Scientist: The target is a phage tail assembly chaperone from Rhizobium: MTAKKVILTSLKADLDREKKGDWIPFPDWEGVKFNVSALTLPEYETARGLMFQRLQKTYGDAPVPTEVLNAELGQLYAEHILHGWEGLDEEYSPEHALATLSNPEYRVVVQAVGWCAAKISQIEAKYTAAEGGNSSPPSVTG

The starting design is an antibody Fv: VH: QITLKESGPTLVKPTQTLTLTCTFSGFTLNSALLAVSWIRQPPGKALEWLASIGSKDEKYYNPSLKSRLTVTKDTSKNQVVLTMTNMDPVDTATYYCARIFFFTLDYWGQGTLVTVSS VL: DIQMTQSPSSLSTSVGDRVTITCRASQDVIRFLAWYQQKPGKAPKLLIYDAWILQSGVASRFSGSGSGTDFTFTISSLQPEDVATYFCQQGFDSPSTFGQGTKLEIK

In silico complex, binder last:
Amino acid sequence: MTAKKVILTSLKADLDREKKGDWIPFPDWEGVKFNVSALTLPEYETARGLMFQRLQKTYGDAPVPTEVLNAELGQLYAEHILHGWEGLDEEYSPEHALATLSNPEYRVVVQAVGWCAAKISQIEAKYTAAEGGNSSPPSVTG
Amino acid sequence: QITLKESGPTLVKPTQTLTLTCTFSGFTLNSALLAVSWIRQPPGKALEWLASIGSKDEKYYNPSLKSRLTVTKDTSKNQVVLTMTNMDPVDTATYYCARIFFFTLDYWGQGTLVTVSS
Amino acid sequence: DIQMTQSPSSLSTSVGDRVTITCRASQDVIRFLAWYQQKPGKAPKLLIYDAWILQSGVASRFSGSGSGTDFTFTISSLQPEDVATYFCQQGFDSPSTFGQGTKLEIK
Repeated sequence: MTAKKVILTSLKADLDREKKGDWIPFPDWEGVKFNVSALTLPEYETARGLMFQRLQKTYGDAPVPTEVLNAELGQLYAEHILHGWEGLDEEYSPEHALATLSNPEYRVVVQAVGWCAAKISQIEAKYTAAEGGNSSPPSVTG
Repeated sequence: QITLKESGPTLVKPTQTLTLTCTFSGFTLNSALLAVSWIRQPPGKALEWLASIGSKDEKYYNPSLKSRLTVTKDTSKNQVVLTMTNMDPVDTATYYCARIFFFTLDYWGQGTLVTVSS
Repeated sequence: DIQMTQSPSSLSTSVGDRVTITCRASQDVIRFLAWYQQKPGKAPKLLIYDAWILQSGVASRFSGSGSGTDFTFTISSLQPEDVATYFCQQGFDSPSTFGQGTKLEIK
């Protein structure tokens, strides 16, 4: 019996998908999907850095309130990460997404979008045929 | 109020199987954002993740221990059960269950010390 | 596995001092990094998640910063009740992994 090995090509990221985005279902809400880019997207990382600089100017050494941070994160997702939704009773538009994700009352939508965006960049290692592929995605583990 | 509590034996002999139960309240495993995780800490050493179980029965195991671990849940009882086979004195540790919310262990049980000795 | 390396491993300092602890991940974990406090004989307590967001009920003297691979935890003014071990944890990739911990003591 041959020792299992990790298939190298299974560790390969899909950079085009991560940049352009793809439809990722959110399992809690049947029929709902979000079109999302990866959180490693360079444009998003730049915008996040500028957000931190702005918040540092506003709050200095004082902690940023949690609701402000969540609203700022929602704005970044709406502007750089979220490109569409399906299964909601209102139509997606960039303006609608921004209004929704930056509104604290929709914090669960921000969380769902963030989950989907984390999911798209996950790598699942596959193993040689003697054992089959049984590595799990890390989205649930801490 | 979210709480978790570990229960099970505190003394196990080498080669025996350990079974621990995590009973939790204040939440249910009804979201992709939620899971329950088992972590151990040998005396004076770093924490080590063991296993997690998510709302759709997704099971994740530390690869170094995967052959010895089984995690299951009973959603109706708000319980998660860890089974670890072939215990050895090096497995002596405090065992914790904790809630995962959005990639973070936000609530922990008090822990239970399991000693493995003859 | 993503390796989490903390520095320093122990630290002894005075009440009122600023404390800084660093955590380096062997791979990009984006912001899926948390900081925990563990007092002797007690379960860990979450202090900071998402690299820099304070958990509810945590004192404002605690803060976090960083992204990617380099993260910093700060206590702005050390208090006697802050004597504990502090550790980071990445939740981005399986297996979830922890730093080895930093033991903080008062001189």

How does it sit?

Colleague: Every structure and outcome here comes from a model's prediction, with nothing measured experimentally. HC and LC mark the binder's heavy and light chains, each numbered sequentially. The HC loops lie against target Pro27, Asp28, the helix bearing Trp115, and the C-terminal tail. The LC loops cover target Leu39 and the helical surface around Arg48, Phe52 and Leu69.

Scientist: What happens with HC L33F, Y60F and I100G together?

Colleague: The mutant is less likely to bind, by the model, so the start remains the working design. Originally, HC Leu33 touches target Trp115, while HC Tyr60 and Ile100 rest on the tail. The mutant cannot be placed reliably, and no single substitution can be blamed.

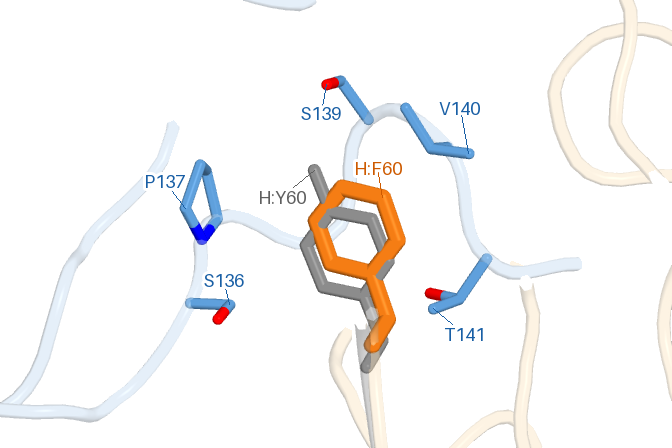
HC Y60F is overlaid on the earlier pose near target Ser136, Pro137 and Thr141, with the old side chain gray, the new one orange and target residues blue. Each close-up shows one of several predicted models, with close polar atoms joined by dashes; only those that persist from model to model count as bonds in the text.

Scientist: And LC W52M, in CDR-L2?

Colleague: It is predicted to be helpful and is carried forward. Tryptophan contacts target Met51, Phe52 and Leu69; methionine keeps the latter two. The pose shifts, and LC Arg31 reaches target Leu73. A slimmer, flexible hydrophobic side chain may let the loops settle better against these helices.

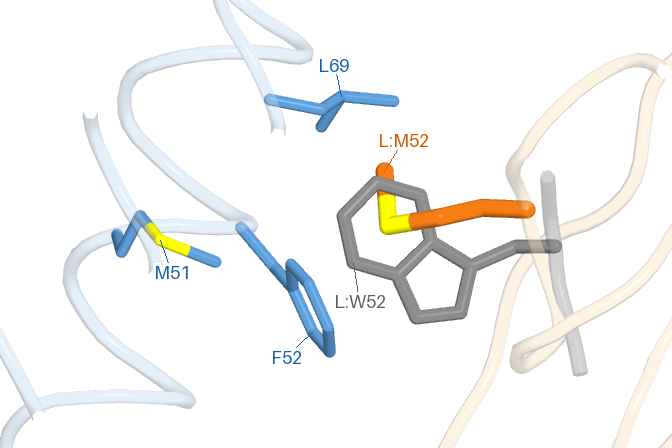
LC W52M is shown with target Met51, Phe52 and Leu69.

Scientist: What about LC R31K, in CDR-L1?

Colleague: Predicted binding is about the same, and arginine stays. Arginine lies against target Phe52 and Leu73 and hydrogen-bonds to Tyr77. Lysine instead sits beside the similarly charged target Arg48, and LC Ile30 loses target Leu39. The contacts don't explain why this costs so little.

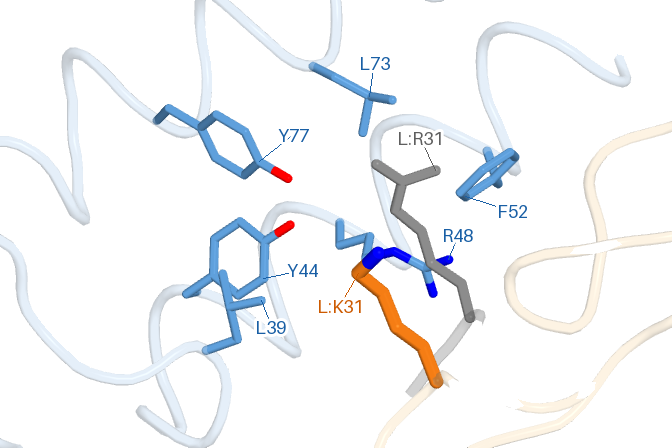
LC R31K appears among target Arg48, Phe52, Leu73 and Tyr77.

Scientist: How does HC F101S, in CDR-H3, fare?

Colleague: The model makes it far less likely to bind. HC Phe101 only grazes target Gln111, yet with serine no dependable pose emerges. The ring may support the loop's own shape.

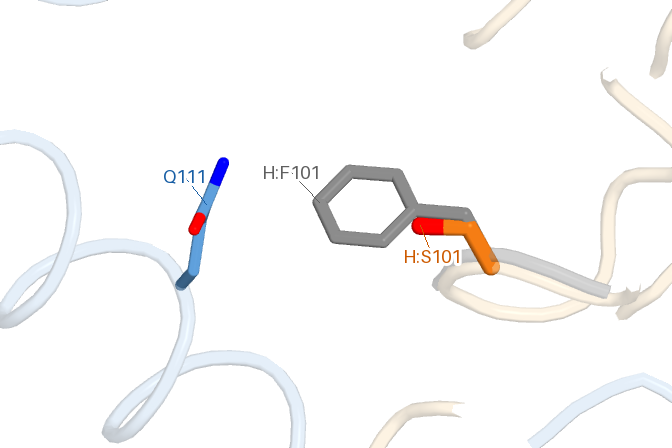
HC F101S is laid onto the earlier pose beside target Gln111.

Scientist: What does HC A32S do in CDR-H1?

Colleague: It is predicted to be very harmful. Alanine nestles against target Pro27 and Trp115, with its backbone hydrogen-bonded to Asp28. The mutant's placement is uncertain; perhaps a hydroxyl is poorly accommodated between those rings.

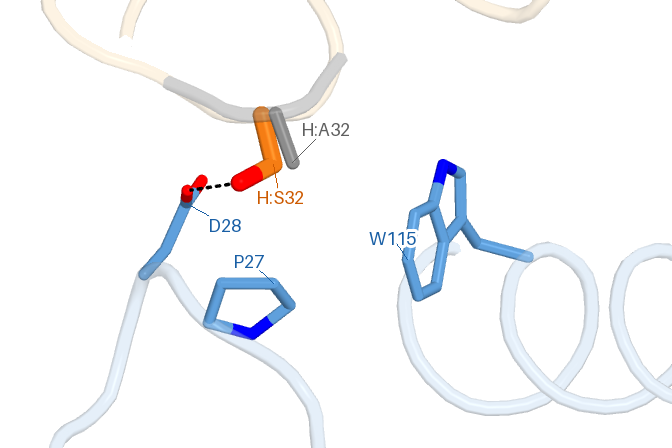
HC A32S is shown with target Pro27, Asp28 and Trp115.

Scientist: And LC S94R, in CDR-L3?

Colleague: Binding becomes much less likely, by the model. Serine rests on target Pro137, whereas the arginine mutant has no trustworthy pose. A long, charged side chain may not fit beside the tail.

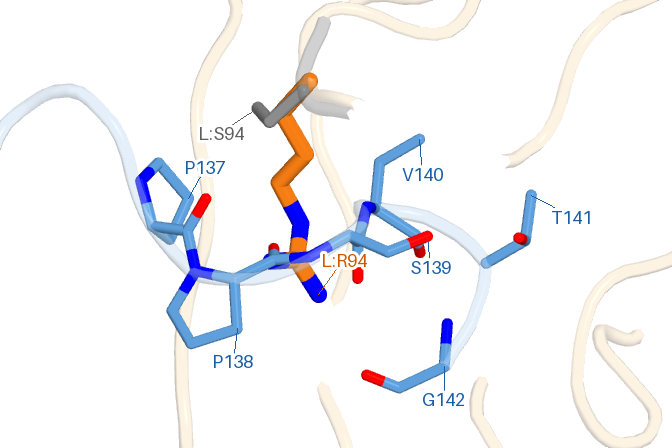
LC S94R is overlaid on the earlier pose along target Pro137 through Gly142.

Scientist: What comes of LC R31H?

Colleague: This mutant is far more likely to bind, by the model, and becomes the working design. Histidine keeps target Leu73 but gives up Phe52 and the hydrogen bond to Tyr77, so contacts alone don't explain the gain. Plausibly, a compact, mostly neutral ring suits this hydrophobic patch near target Arg48 better than positively charged arginine or lysine.

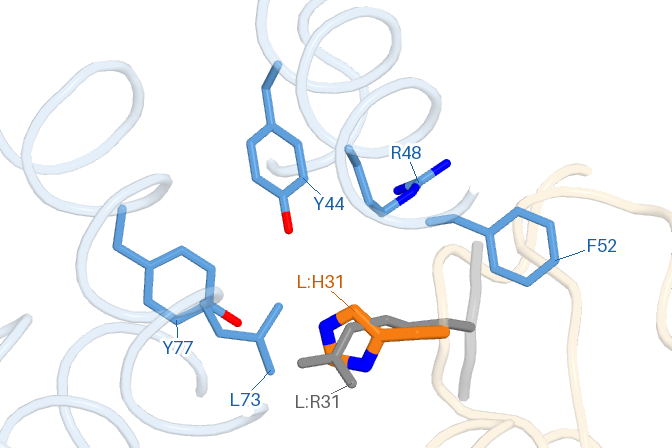
LC R31H appears with target Arg48, Phe52, Leu73 and Tyr77.

Scientist: How about HC S31I, in CDR-H1?

Colleague: The prediction is that it does great harm. Serine hydrogen-bonds to target Asp28, while isoleucine merely presses against it, probably depriving the carboxylate of a polar partner. HC Phe102 also loses target Trp115, and LC His31 loses target Leu73.

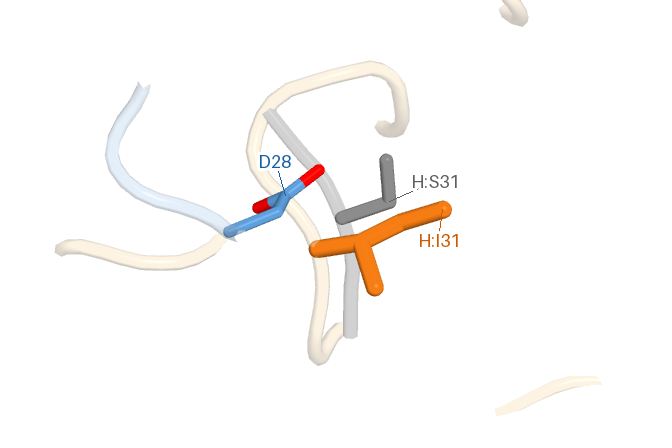
HC S31I is shown beside target Asp28.

Scientist: And HC A32Y?

Colleague: It is predicted to be harmful, so alanine stays. Tyrosine preserves the contacts with target Pro27, Asp28 and Trp115, but the other chain suffers: LC Asp28 loses its salt bridge to target Arg48, and LC His31 and Met52 lose target Leu73 and Leu55, respectively. The added bulk may disturb how the Fv seats.

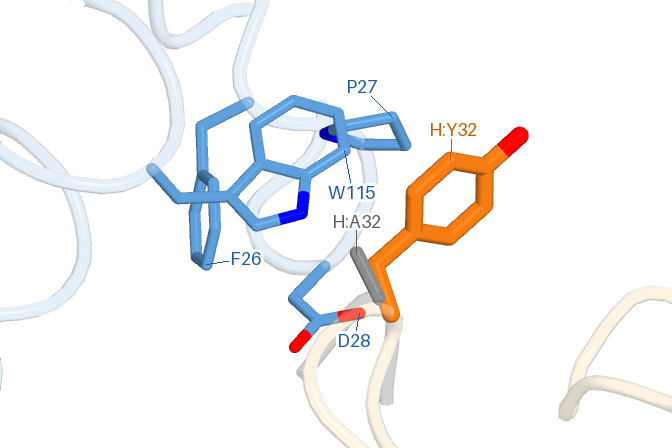
HC A32Y appears with target Phe26, Pro27, Asp28 and Trp115.

Scientist: What if HC S31G comes with LC F32L and D50G?

Colleague: By the model, that combination is far less likely to bind. It removes the hydroxyl that bonds to target Asp28, the ring on target Leu39, and an aspartate that brushes target Leu69. No reliable pose results, and the three effects cannot be separated.

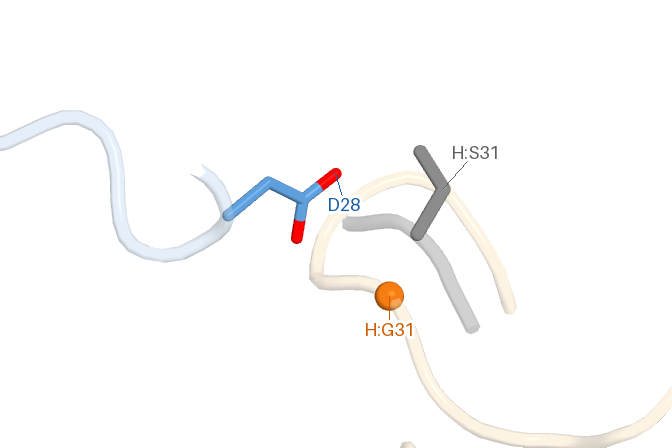
HC S31G is shown next to target Asp28.

Scientist: What about HC F102M with LC I30N and F92S?

Colleague: Together they are predicted to be helpful, and all enter the working design. HC Phe102 touches target Gln111, Gly114 and Trp115; methionine retains only Gln111. LC Ile30 leans on target Leu39 and Arg48; asparagine keeps Arg48 and hydrogen-bonds to the Leu39 backbone. LC Phe92 skims target Ser121 and Gln122, while serine makes no lasting contact. Framework LC Ser60 also gains target Pro63. The new hydrogen bond could contribute, but no substitution is tested alone.

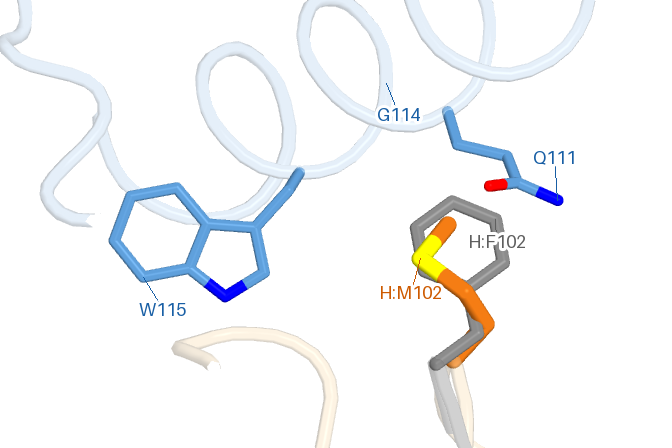
HC F102M appears with target Gln111, Gly114 and Trp115.

Scientist: How does LC H31D turn out?

Colleague: It is predicted to be strongly harmful, and histidine stays. Histidine here touches target Phe52 and Leu73; aspartate leaves them for a salt bridge with target Arg48. The pose shifts, LC Asp28 loses its own bridge to that arginine, and LC Asn30 trades it for a hydrogen bond to target Glu45. The new charge seems to compete for an occupied partner while abandoning the hydrophobic patch.

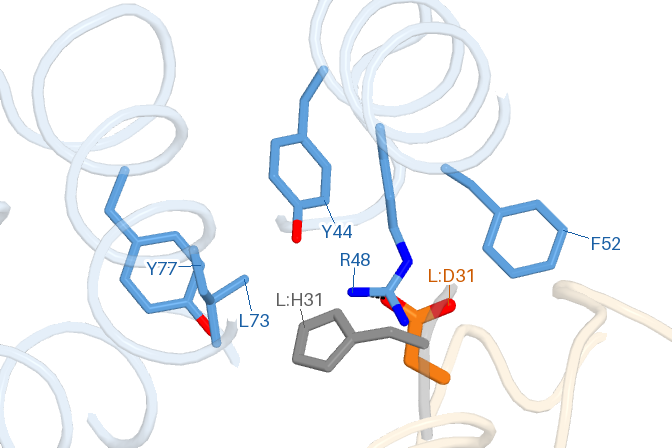
LC H31D is shown among target Arg48, Phe52, Leu73 and Tyr77.

Scientist: And HC L33F on its own?

Colleague: The model finds it more likely to bind, and it is kept. Leucine contacts target Phe26 and Trp115; phenylalanine adds Gln111 and Ala112, apparently filling this aromatic site more fully. HC Tyr60 also gains target Thr141, and LC Ser67 gains target Arg48. The earlier mutant containing L33F may have suffered from its other substitutions or its different background.

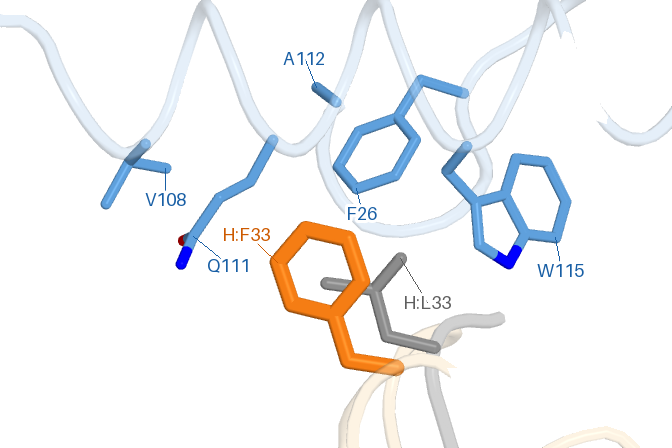
HC L33F appears with target Phe26, Gln111, Ala112 and Trp115.

Scientist: What do LC D93E, S94A and S96T do in CDR-L3?

Colleague: They are predicted to be harmless but no help, so the working design stands. LC Asp93 and Ser94 have no persistent contacts here; glutamate grazes target Pro137 and Pro138, and alanine lies on both plus Ser136. Threonine drops serine's faint touch on target Gly142, and target Thr141 passes from HC Tyr60 to HC Phe103. Rearranging these tail contacts appears to buy little.

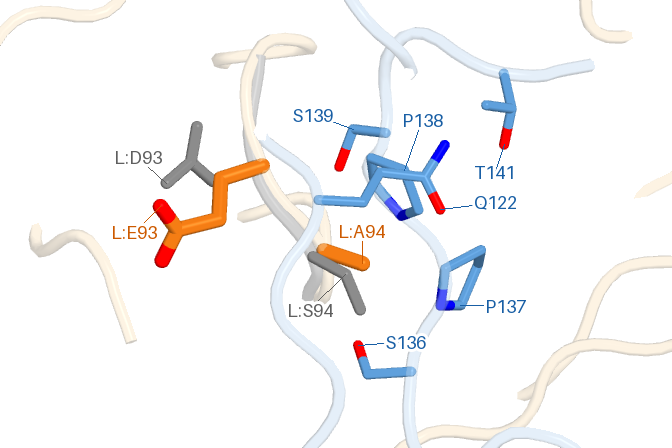
LC S94A and D93E are shown near target Ser136, Pro137 and Pro138.

Scientist: Which design is best overall?

Colleague: The one with HC L33F and F102M plus LC I30N, R31H, W52M and F92S. By the model, it is far more likely to bind than the start, and its interface is predicted with confidence: VH: QITLKESGPTLVKPTQTLTLTCTFSGFTLNSAFLAVSWIRQPPGKALEWLASIGSKDEKYYNPSLKSRLTVTKDTSKNQVVLTMTNMDPVDTATYYCARIFMFTLDYWGQGTLVTVSS VL: DIQMTQSPSSLSTSVGDRVTITCRASQDVNHFLAWYQQKPGKAPKLLIYDAMILQSGVASRFSGSGSGTDFTFTISSLQPEDVATYFCQQGSDSPSTFGQGTKLEIK

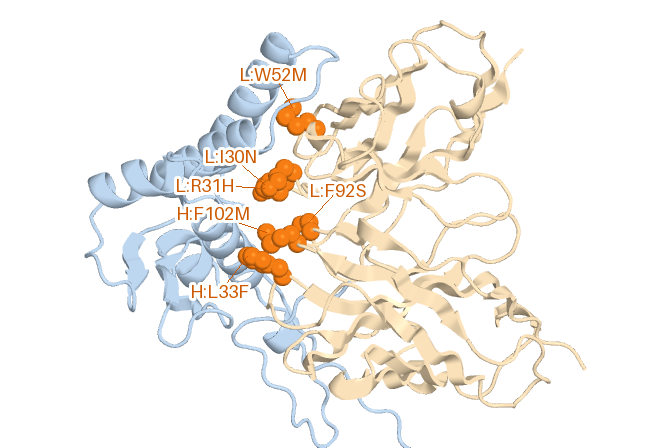
The whole final complex shows the target in pale blue and the binder in pale orange, with side chains that differ from the start as orange spheres.

Scientist: So what does this target want from a binder?

Colleague: Around target Asp28 and Trp115, the predictions favor a hydrogen-bonding serine at HC 31, a small nonpolar alanine at HC 32 and an aromatic ring at HC 33, with HC Phe101 retained nearby. Around target Phe52, Leu69 and Leu73, they favor flexible methionine at LC 52 and histidine over the charged residues tried at LC 31. LC Asp28 pairs with target Arg48, and LC Asn30, favored only as part of a group, bonds to the target Leu39 backbone. They argue against isoleucine at HC 31, polarity or bulk at HC 32, arginine at LC 94, and an acid at LC 31, even though it forms a salt bridge.